Nanobody variants against deoxyribose-phosphate aldolase 1

The starting design was a nanobody of 113 residues, modelled against a mostly helical patch of deoxyribose-phosphate aldolase 1 from Eubacteriales.

Target sequence: MNITDKNFFDSGTSMGLLTCGLSEDALAGLCREAVRQKKSSVWVFPNMIENARRVLEQSGVSLGTVVSYPLGMDCPEVKIAETEDAADRGATDICVTFNAGAFKSGDIHTMIRELKGCADMAHGKGAKMYLLIETPLITGQQAEDVRILAEGLGADGIVSSQGWTW

Starting nanobody: DVQLQASGGGSVQAGGSLRLSCVASQNISDFLAMGWYRQVPGSQRERVALINGDKISYAGSVEGRFTISRDNAKNSIYLQMNNLKPEDSAVYYCRALRNRFYWGQGTQVTVSS

Predicted structure:
């Protein structure tokens, strides 16, 4: 699978601020720049949601975050709790990272729990939930199965990312 | 565990019709998704039709000609295949998602020119 397709977080309409070690002042400055450039969305790690919100609220720029990013290997209850926390802090768009290893292991129970749990949690708080997949790890029938799961369990969309290995 | 048994395949002339049936060993009312796939030797299985919750979708190559349906009372799903073409010849498999993905055994469909 080609890892180089599209980075959802860094497009012409999105600004990805998913950088380790970014200071609060630097984040605020970049959020103000996103407002000035009229970006559709800004993407931050969960610990920066509230800082970004202070700049972005009422600006028309959507506040997005990531859950279990980039590895997607947290247990379902942890992902659901992280989704809840992110929505409570003000994220309106939440990308939950897919557990490709659990999928390849045939652990559909874990996948159903986390996908439905995260989707229900986000929607219960008025946020959208997207399934973030690492496309190099799934092919052919696997990709079809992931789509069936995401659509059937309430994800608002499926997105790809050039996370740690793209 | 769920067993899926597909039937209704056979040989038919181009332009003809066939109806495939898939009977599940358990109540299908709580299945998340059910569908039909087909495979030509040497190729990947391709989705033909899918019921995913309340939504139904079809492969573009069969849209307008094939209809998927379900009958919860009979624990069955069906694929009505009309205006069959030689390129529809394949082994057809039913598939379901409940607590895991399940495959049925295939049923051969052969369409003669």
């Amino acid at each position: 699978m080609n890892i180089t397709d599209k980075n959802f977080f860094d497009s012409g309409t999105s600004m990805g601020l998913l950088t380790c070690g970014l200071s609060e002042d630097a984040l605020a400055g970049l959020c103000r720049e996103a407002v000035r450039q009229k970006k559709s969305s800004v993407w931050v790690f969960p610990n920066m949601i509230e800082n970004a919100r202070r700049v972005l609220e009422q600006s028309g720029v959507s506040l997005g975050t990531v859950v279990s990013y980039p590895l997607g290997m947290d247990c379902p209850e942890v992902k659901i709790a992280e989704t809840e926390d992110a929505a409570d802090r003000g994220a309106t768009d939440i990308c939950v990272t897919f557990n490709a290893g659990a999928f390849k292991s045939g652990d559909i129970h874990t996948m159903i729990r986390e996908l439905k749990g995260c989707a229900d949690m986000a929607h219960g708080k008025g946020a959208k939930m997207y399934l973030l997949i690492e496309t190099p790890l799934i092919t052919g029938q696997q990709a079809e199965d992931v789509r069936i799961l995401a659509e059937g369990l309430g994800a608002d969309g499926i997105v790809s990312s050039q996370g740690w290995t793209w | 565990d769920v067993q899926l048994q597909a039937s209704g395949g056979g040989s038919v002339q181009a332009g003809g019709s066939l109806r495939l049936s898939c009977v599940a060993s358990q109540n299908i009312s709580d299945f998340l998704a059910m569908g039909w796939y087909r495979q030509v030797p040497g190729s990947q299985r391709e989705r033909v039709a899918l019921i995913n919750g309340d939504k139904i979708s079809y492969a573009g190559s069969v849209e307008g000609r094939f209809t998927i349906s379900r009958d919860n009372a009979k624990n069955s799903i069906y694929l009505q295949m009309n205006n069959l073409k030689p390129e529809d010849s394949a082994v057809y498999y039913c598939r379901a998602l409940r607590n895991r993905f399940y495959w049925g055994q295939g049923t051969q469909v052969t369409v003669s020119s």

Residues are numbered sequentially along each chain, without an antibody numbering scheme. Every structure here was computed, and every gain, loss or tie is likewise an estimate rather than a measurement.

The nanobody used both its loops and its framework to cover the site. From CDR3, Phe101 lay against the target's Ile108, Asp145, Ile148 and Leu149, Leu97 rested on the target's Leu149, and Arg95 formed a salt bridge with the target's Asp145. From CDR2, Leu50 leaned on the target's Ile148 while Asn52 hydrogen-bonded to that residue's backbone. Leu32 of CDR1 covered the target's Gly152 and Leu153. The framework residues Tyr37 and Arg47 converged on the target's Glu144, with a hydrogen bond and a salt bridge respectively. A script chose the mutations, all in the nanobody, and applied each set to the best design so far.

1. The variant Leu32Gln/Arg98Val/Asn99Lys/Phe101Asn was strongly disfavored by the calculation and was dropped. It could not be placed reliably on the target, so its new contacts are unknown. Arg98 and Asn99 had only grazed the surface, but Leu32 and Phe101 had covered largely nonpolar parts of it. Replacing those two with polar amides plausibly did the damage, though the effects of the mutations cannot be separated here.

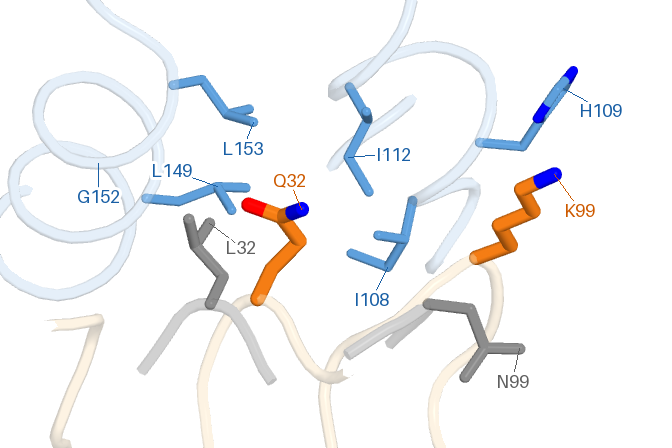
Leu32Gln and Asn99Lys near the target's Ile108, His109, Ile112, Gly152 and Leu153, with old side chains in gray, new ones in orange and target residues in blue. These views use one predicted model apiece and draw its polar contacts as dashes; the text goes by what most predictions agree on, which may be fewer bonds.

2. Arg95Glu, on its own in CDR3, was heavily disfavored and gave no trustworthy model of the complex. Arginine had paired with the target's Asp145. Glutamate would remove that salt bridge and bring one carboxylate toward another, a likely reason for the loss. Arg95 stayed.

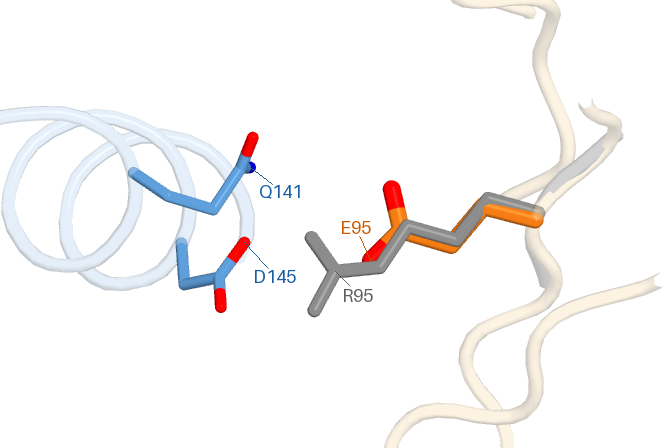
Arg95Glu, laid onto the earlier design's pose, with the target's Gln141 and Asp145.

3. The calculation disfavored Leu32Val/Leu50Ile/Arg95Ile/Arg100Leu, and the starting design remained the best so far. The variant's position on the target was uncertain. Isoleucine at 95 could not replace the charge pairing with the target's Asp145, and valine at 32 would have less reach toward the target's Gly152 and Leu153. Either could have contributed, as could the changes at 50 and 100.

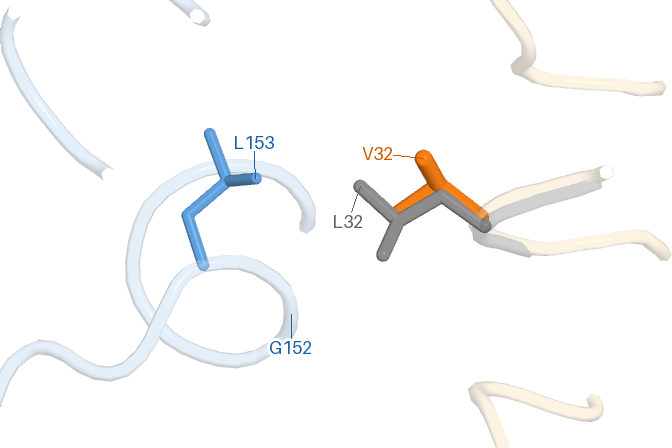
Leu32Val, laid onto the earlier design's pose, beside the target's Gly152 and Leu153.

4. Arg100Asn was favored by the calculation and became the best design so far. At this CDR3 position the arginine had only brushed the target's Ile108, whereas the asparagine settled against it. A short, neutral side chain may fit beside that hydrophobic residue more easily than a long, flexible, charged one.

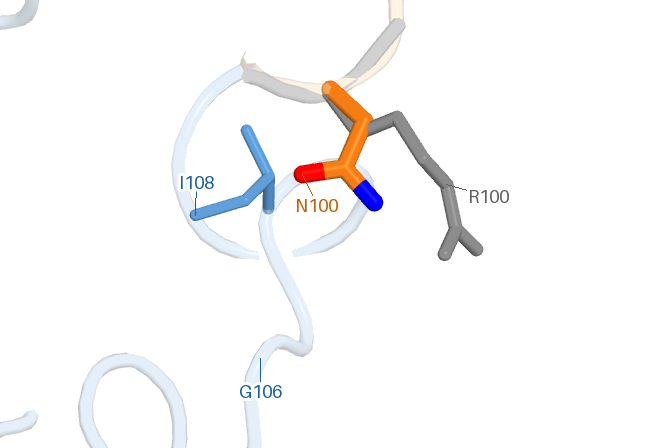
Arg100Asn with the target's Gly106 and Ile108.

5. Gly53Asn, in CDR2, was favored and was carried forward together with Asn100. Glycine had made no steady contact, but asparagine lay against the target's Gly152 and hydrogen-bonded to its backbone. Glycine in a helix leaves the main chain accessible, which probably suits a small amide partner. Elsewhere, the nanobody's Tyr37 regained close contact with the target's Glu144 and Arg47 formed a salt bridge to the target's Glu151, while Leu97 eased away from the target's Leu149.

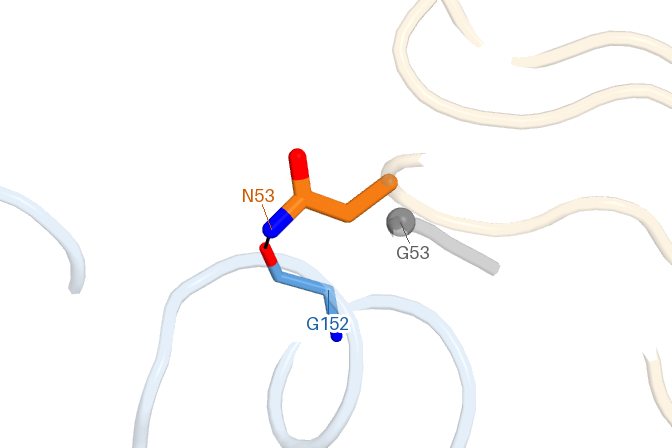
Gly53Asn next to the target's Gly152.

6. Leu32Tyr/Asn53Tyr/Arg95Asp/Asn99Leu was strongly disfavored, with no dependable placement, and was discarded. Aspartate at 95 again set a negative charge opposite the target's Asp145. Bulky rings also replaced Asn53, with its bond to the target's Gly152, and Leu32, which by now rested on the target's Ile112. The charge reversal is the obvious suspect after variant 2, but crowding could have added to it.

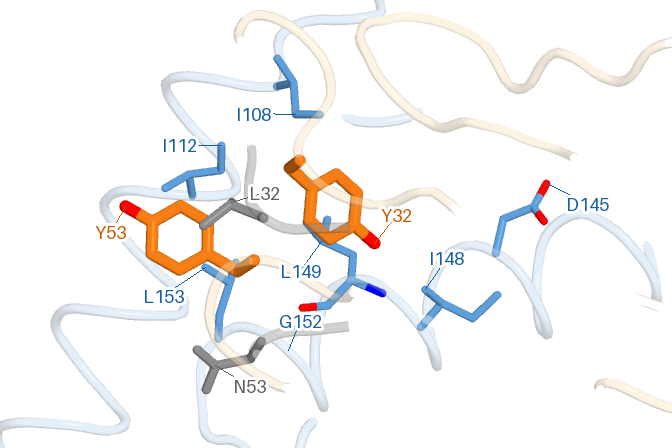
Leu32Tyr and Asn53Tyr among target residues including Ile112, Ile148, Leu149, Gly152 and Leu153.

7. Arg98Tyr was neither favored nor disfavored by the calculation, so Arg98 was retained. Both side chains made only glancing contact with the target's Ile112. This CDR3 position seemed to lie too far toward the edge of the interface for an aromatic ring to add anything.

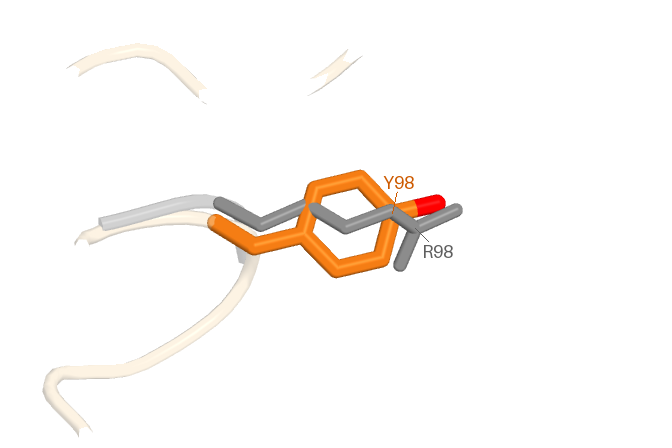
Arg98Tyr, with no target residue close enough to be drawn.

8. The calculation strongly disfavored Asn53Ile, and the asparagine stayed. Isoleucine still lay against the target's Gly152 but could not hydrogen-bond to its backbone. The nanobody's Leu32 also left the target's Ile112 and Arg47 lost the target's Glu151, although Leu97 returned to the target's Leu149. Glycine had managed without the hydrogen bond, so the size of the loss suggests a further cost, perhaps from pressing a branched, nonpolar group against exposed main chain.

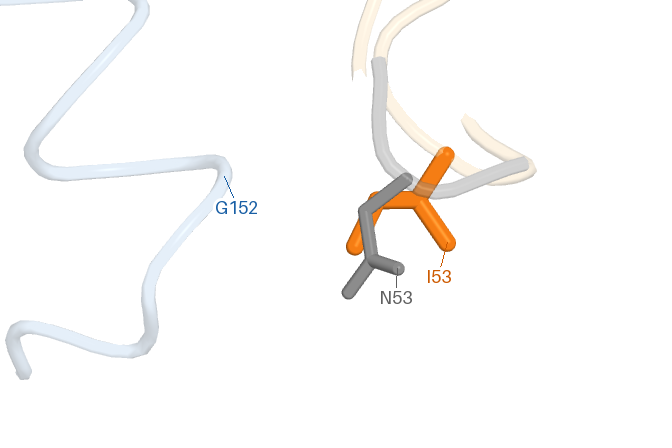
Asn53Ile beside the target's Gly152.

9. With Arg98Val the calculation showed no real preference, and the mutation was not kept. Valine skimmed the target's Ile112 just as arginine and tyrosine had, supporting the view that position 98 contributed little. The salt bridge from the nanobody's Arg47 to the target's Glu151 disappeared without an evident penalty, so that pairing was probably dispensable.

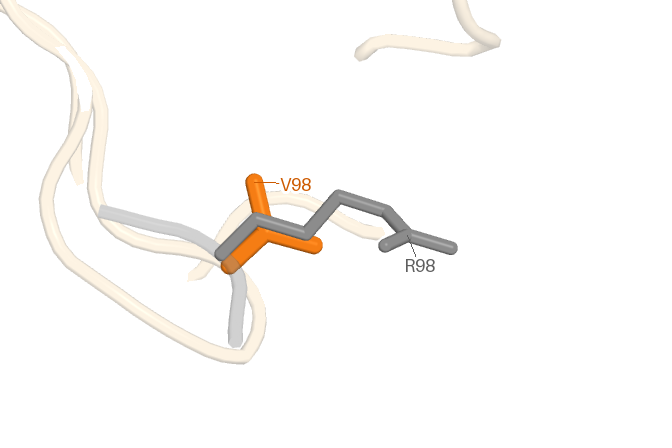
Arg98Val, with no target residue near enough to appear.

10. Leu32Asn/Arg95Gly/Leu97Phe/Asn100Arg was heavily disfavored and was set aside, having found no reliable position on the target. It removed the side chain that paired with the target's Asp145, made the residue against the target's Ile112 polar, and undid the favored change at 100. It also put a larger ring at 97, where leucine had sat loosely among the target's Ile108, Ile112, Ile148 and Leu149. Whether that space could accept phenylalanine remained open.

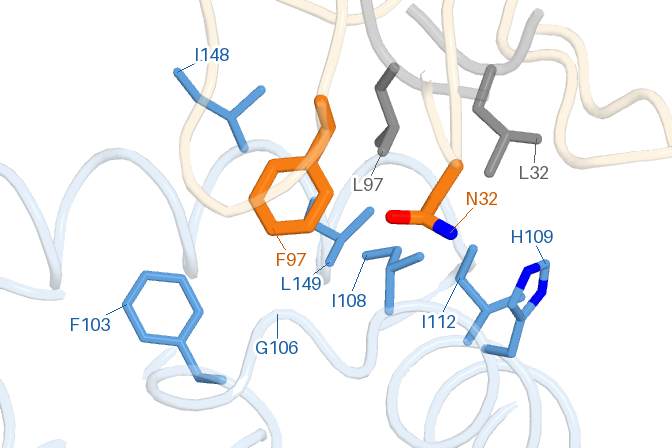
Leu97Phe and Leu32Asn with target residues including Ile108, Ile112, Ile148 and Leu149.

11. Leu97Ile came out about even in the calculation, leaving Leu97 in place. Isoleucine made firmer contact with the target's Ile148, but the nanobody's Phe101 lost its own contact with that residue, and Leu32 came off the target's Ile112. The change in branching appeared to redistribute the hydrophobic packing without improving it.

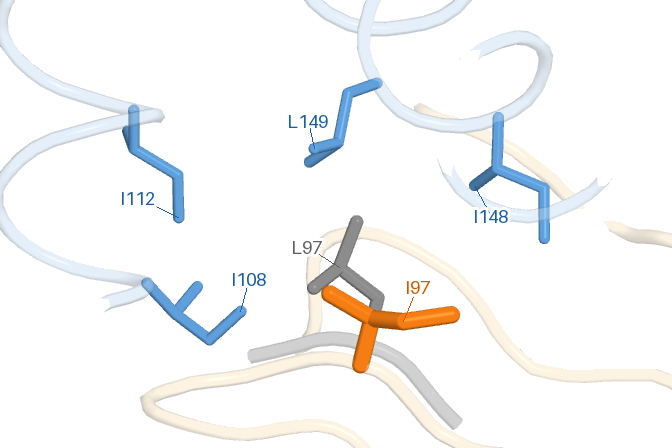
Leu97Ile among the target's Ile108, Ile112, Ile148 and Leu149.

12. Phe101Leu was strongly disfavored by the calculation and was not adopted. The phenyl ring had spanned the target's Ile108, Asp145, Ile148 and Leu149, and with leucine the complex could no longer be modelled with confidence. Hydrophobic character alone was apparently insufficient. The breadth and flat shape of the ring probably mattered in bridging these helical residues.

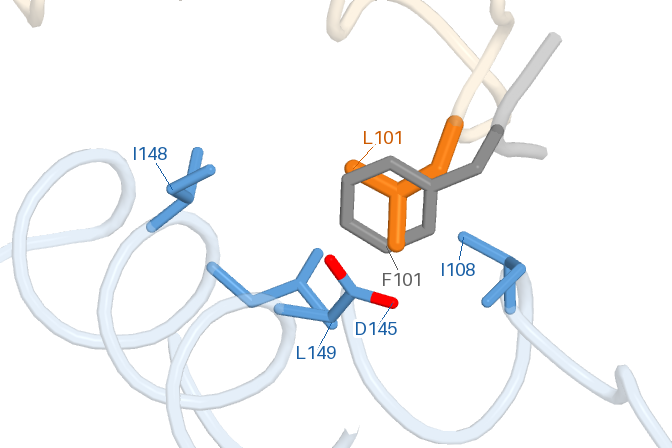
Phe101Leu with the target's Ile108, Asp145, Ile148 and Leu149.

13. Arg95Gln was also heavily disfavored, and it too lacked a credible binding geometry. Glutamine is polar and fairly long, but it cannot form a salt bridge with the target's Asp145. Since a neutral residue fared badly as well, repulsion was unlikely to be the whole explanation for variant 2. The positive charge itself seemed to be needed, and Arg95 remained.

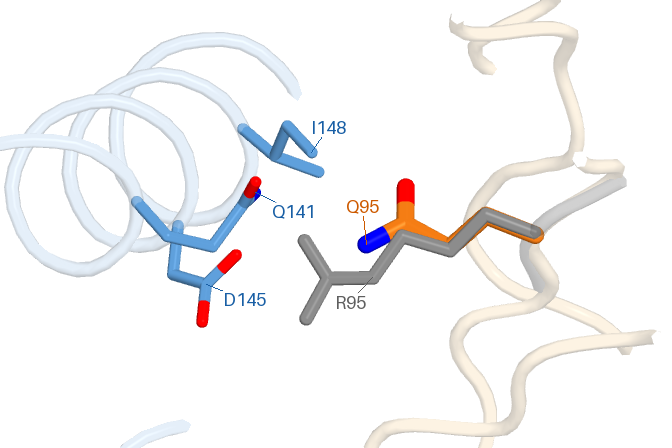
Arg95Gln, laid onto the earlier design's pose, near the target's Gln141, Asp145 and Ile148.

14. The calculation disfavored Leu50Arg, so leucine was kept at this CDR2 position. The arginine preserved contact with the target's Ile148 and formed salt bridges with the target's Glu144 and Glu151, but it also came close to the target's positively charged Arg147. The nanobody's Arg47 lost its link to Glu151, Asn52 moved against that glutamate, and Leu32 shifted from the target's Ile112 to Gly152 and Leu153. Repulsion from Arg147, and competition with Arg47 for the same acidic partners, may have outweighed the new ion pairs.

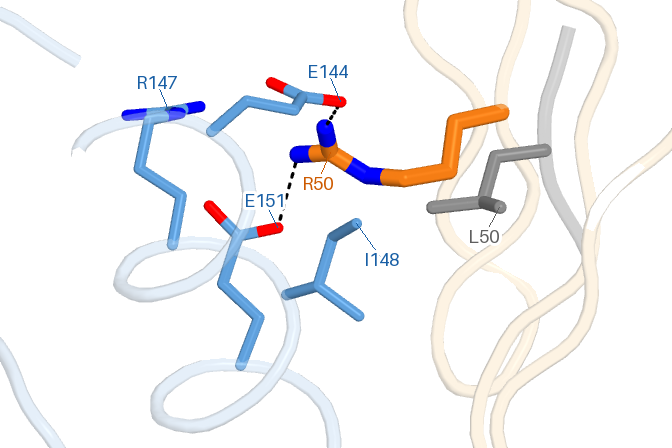
Leu50Arg with the target's Glu144, Arg147, Ile148 and Glu151.

15. Leu50Ile made no appreciable difference to the calculation and was not carried forward. Isoleucine rested on the target's Ile148 as leucine had, so either aliphatic residue seemed adequate. The nanobody's Leu32 again moved from the target's Ile112 to Gly152 and Leu153, this time at no cost, which suggests that this shift was not what hurt variant 14.

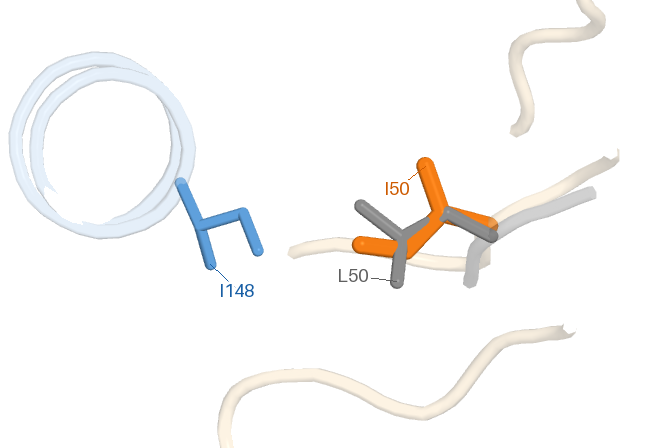
Leu50Ile against the target's Ile148.

16. Leu32Ile/Asp54Gly/Arg95Lys/Asn99Asp was favored by the calculation, and all four mutations passed into the new best design so far. Lysine kept the salt bridge to the target's Asp145 and also lay against the target's Ile148, as suits a charged tip on a nonpolar stem. Ile32 reached both Ile112 and Gly152 of the target. Position 54 made no steady contact before or after, and Asp99 only skirted the target's Ile108, His109 and Ile112. The nanobody's Leu97 regained the target's Leu149, while Leu50 lost Ile148. The added packing at 32 and 95 is a reasonable explanation, but no mutation was tested alone, so the gain belongs to the set.

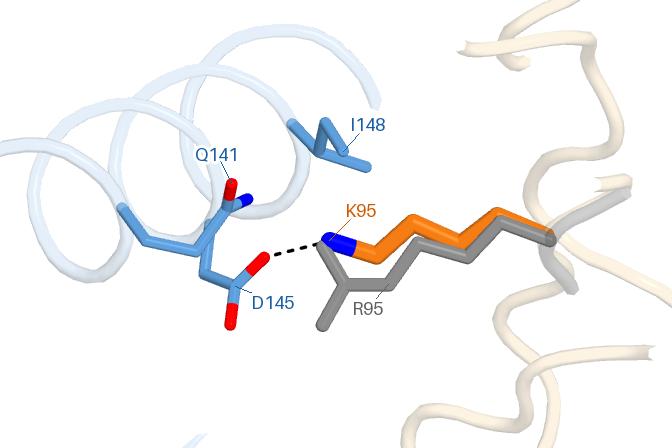
Arg95Lys with the target's Gln141, Asp145 and Ile148.

17. Phe101Gly was strongly disfavored, and the phenylalanine stayed. The glycine backbone hydrogen-bonded to the target's Asp145, but all the packing supplied by the ring was gone, and the neighboring Asn100 lost the target's Ile108. New contacts from the nanobody's Ile32 to the target's Leu153, and from Leu97 to Asp145, did not compensate. As with leucine, the likely trouble was that a broad hydrophobic surface was no longer properly covered.

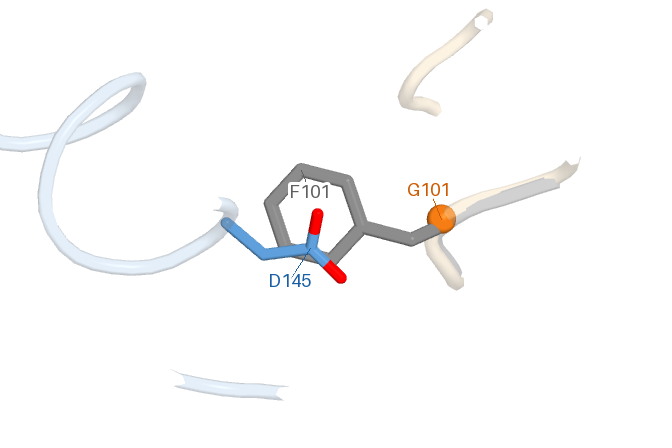
Phe101Gly near the target's Asp145, with the old binder laid onto the new pose.

18. The calculation heavily disfavored Ile32Pro/Asn52Leu/Lys95Arg/Asp99Arg, which could not be placed with any certainty and was dropped. Leucine at 52 could not keep the side-chain hydrogen bond to the backbone of the target's Ile148, and proline at 32 might have distorted CDR1 where it met the target's Ile112 and Gly152. Arginine had served at 95 in earlier designs and position 99 was peripheral, so the first two mutations are the likelier causes, though neither was isolated.

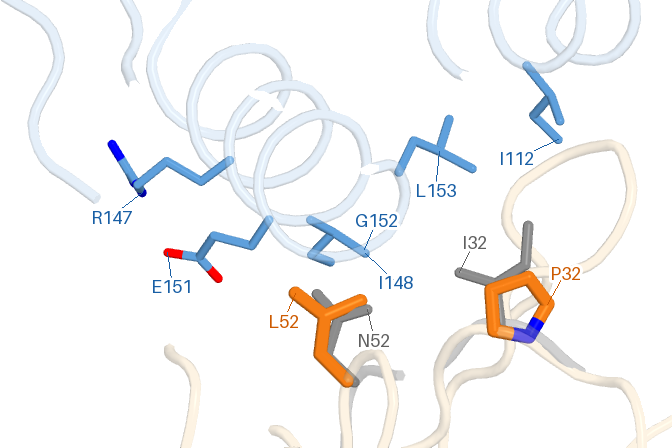
Asn52Leu and Ile32Pro, laid onto the earlier design's pose, with target residues including Ile112, Ile148, Glu151 and Gly152.

The best design overall was variant 16, which differed from the start by Leu32Ile/Gly53Asn/Asp54Gly/Arg95Lys/Asn99Asp/Arg100Asn. The calculation strongly favored it over the starting nanobody, and its interface was predicted with confidence.

Final nanobody: DVQLQASGGGSVQAGGSLRLSCVASQNISDFIAMGWYRQVPGSQRERVALINNGKISYAGSVEGRFTISRDNAKNSIYLQMNNLKPEDSAVYYCKALRDNFYWGQGTQVTVSS

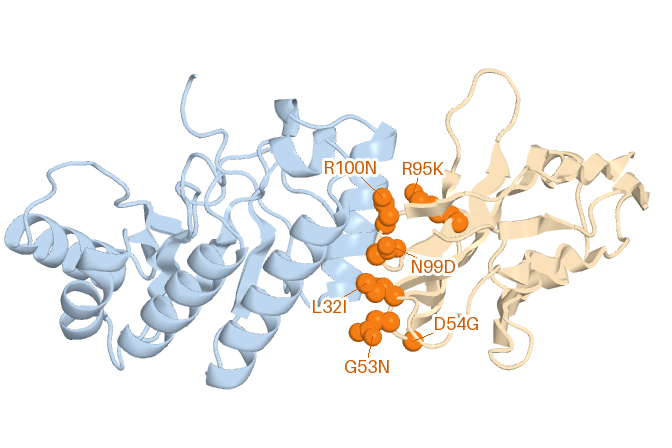
The whole final complex, with the target in pale blue, the nanobody in pale orange and the side chains that differ from the start as orange spheres.

For this target, the predictions favor a binder that covers the hydrophobic patch of Ile108, Ile148 and Leu149 while pairing with the acidic residues beside it. The clearest preferences on the nanobody are phenylalanine at 101 over that patch and a positive residue at 95, lysine or arginine, facing the target's Asp145. Aliphatic side chains suit 32, 50 and 97. Asparagine is favored at 100, against the target's Ile108, and at 53, against the target's Gly152, although the hydrogen bond first seen from 53 was not evident in the final model. Tyr37 and Arg47 on the target's Glu144, and Asn52 on the backbone of the target's Ile148, persisted to the end, but their importance was not tested singly. Position 98 appears tolerant.

The predictions argue against neutralizing or reversing the charge at 95, shrinking the side chain at 101, placing a branched hydrophobe at 53, or adding a positive charge at 50 near the target's Arg147, even when it brings new salt bridges.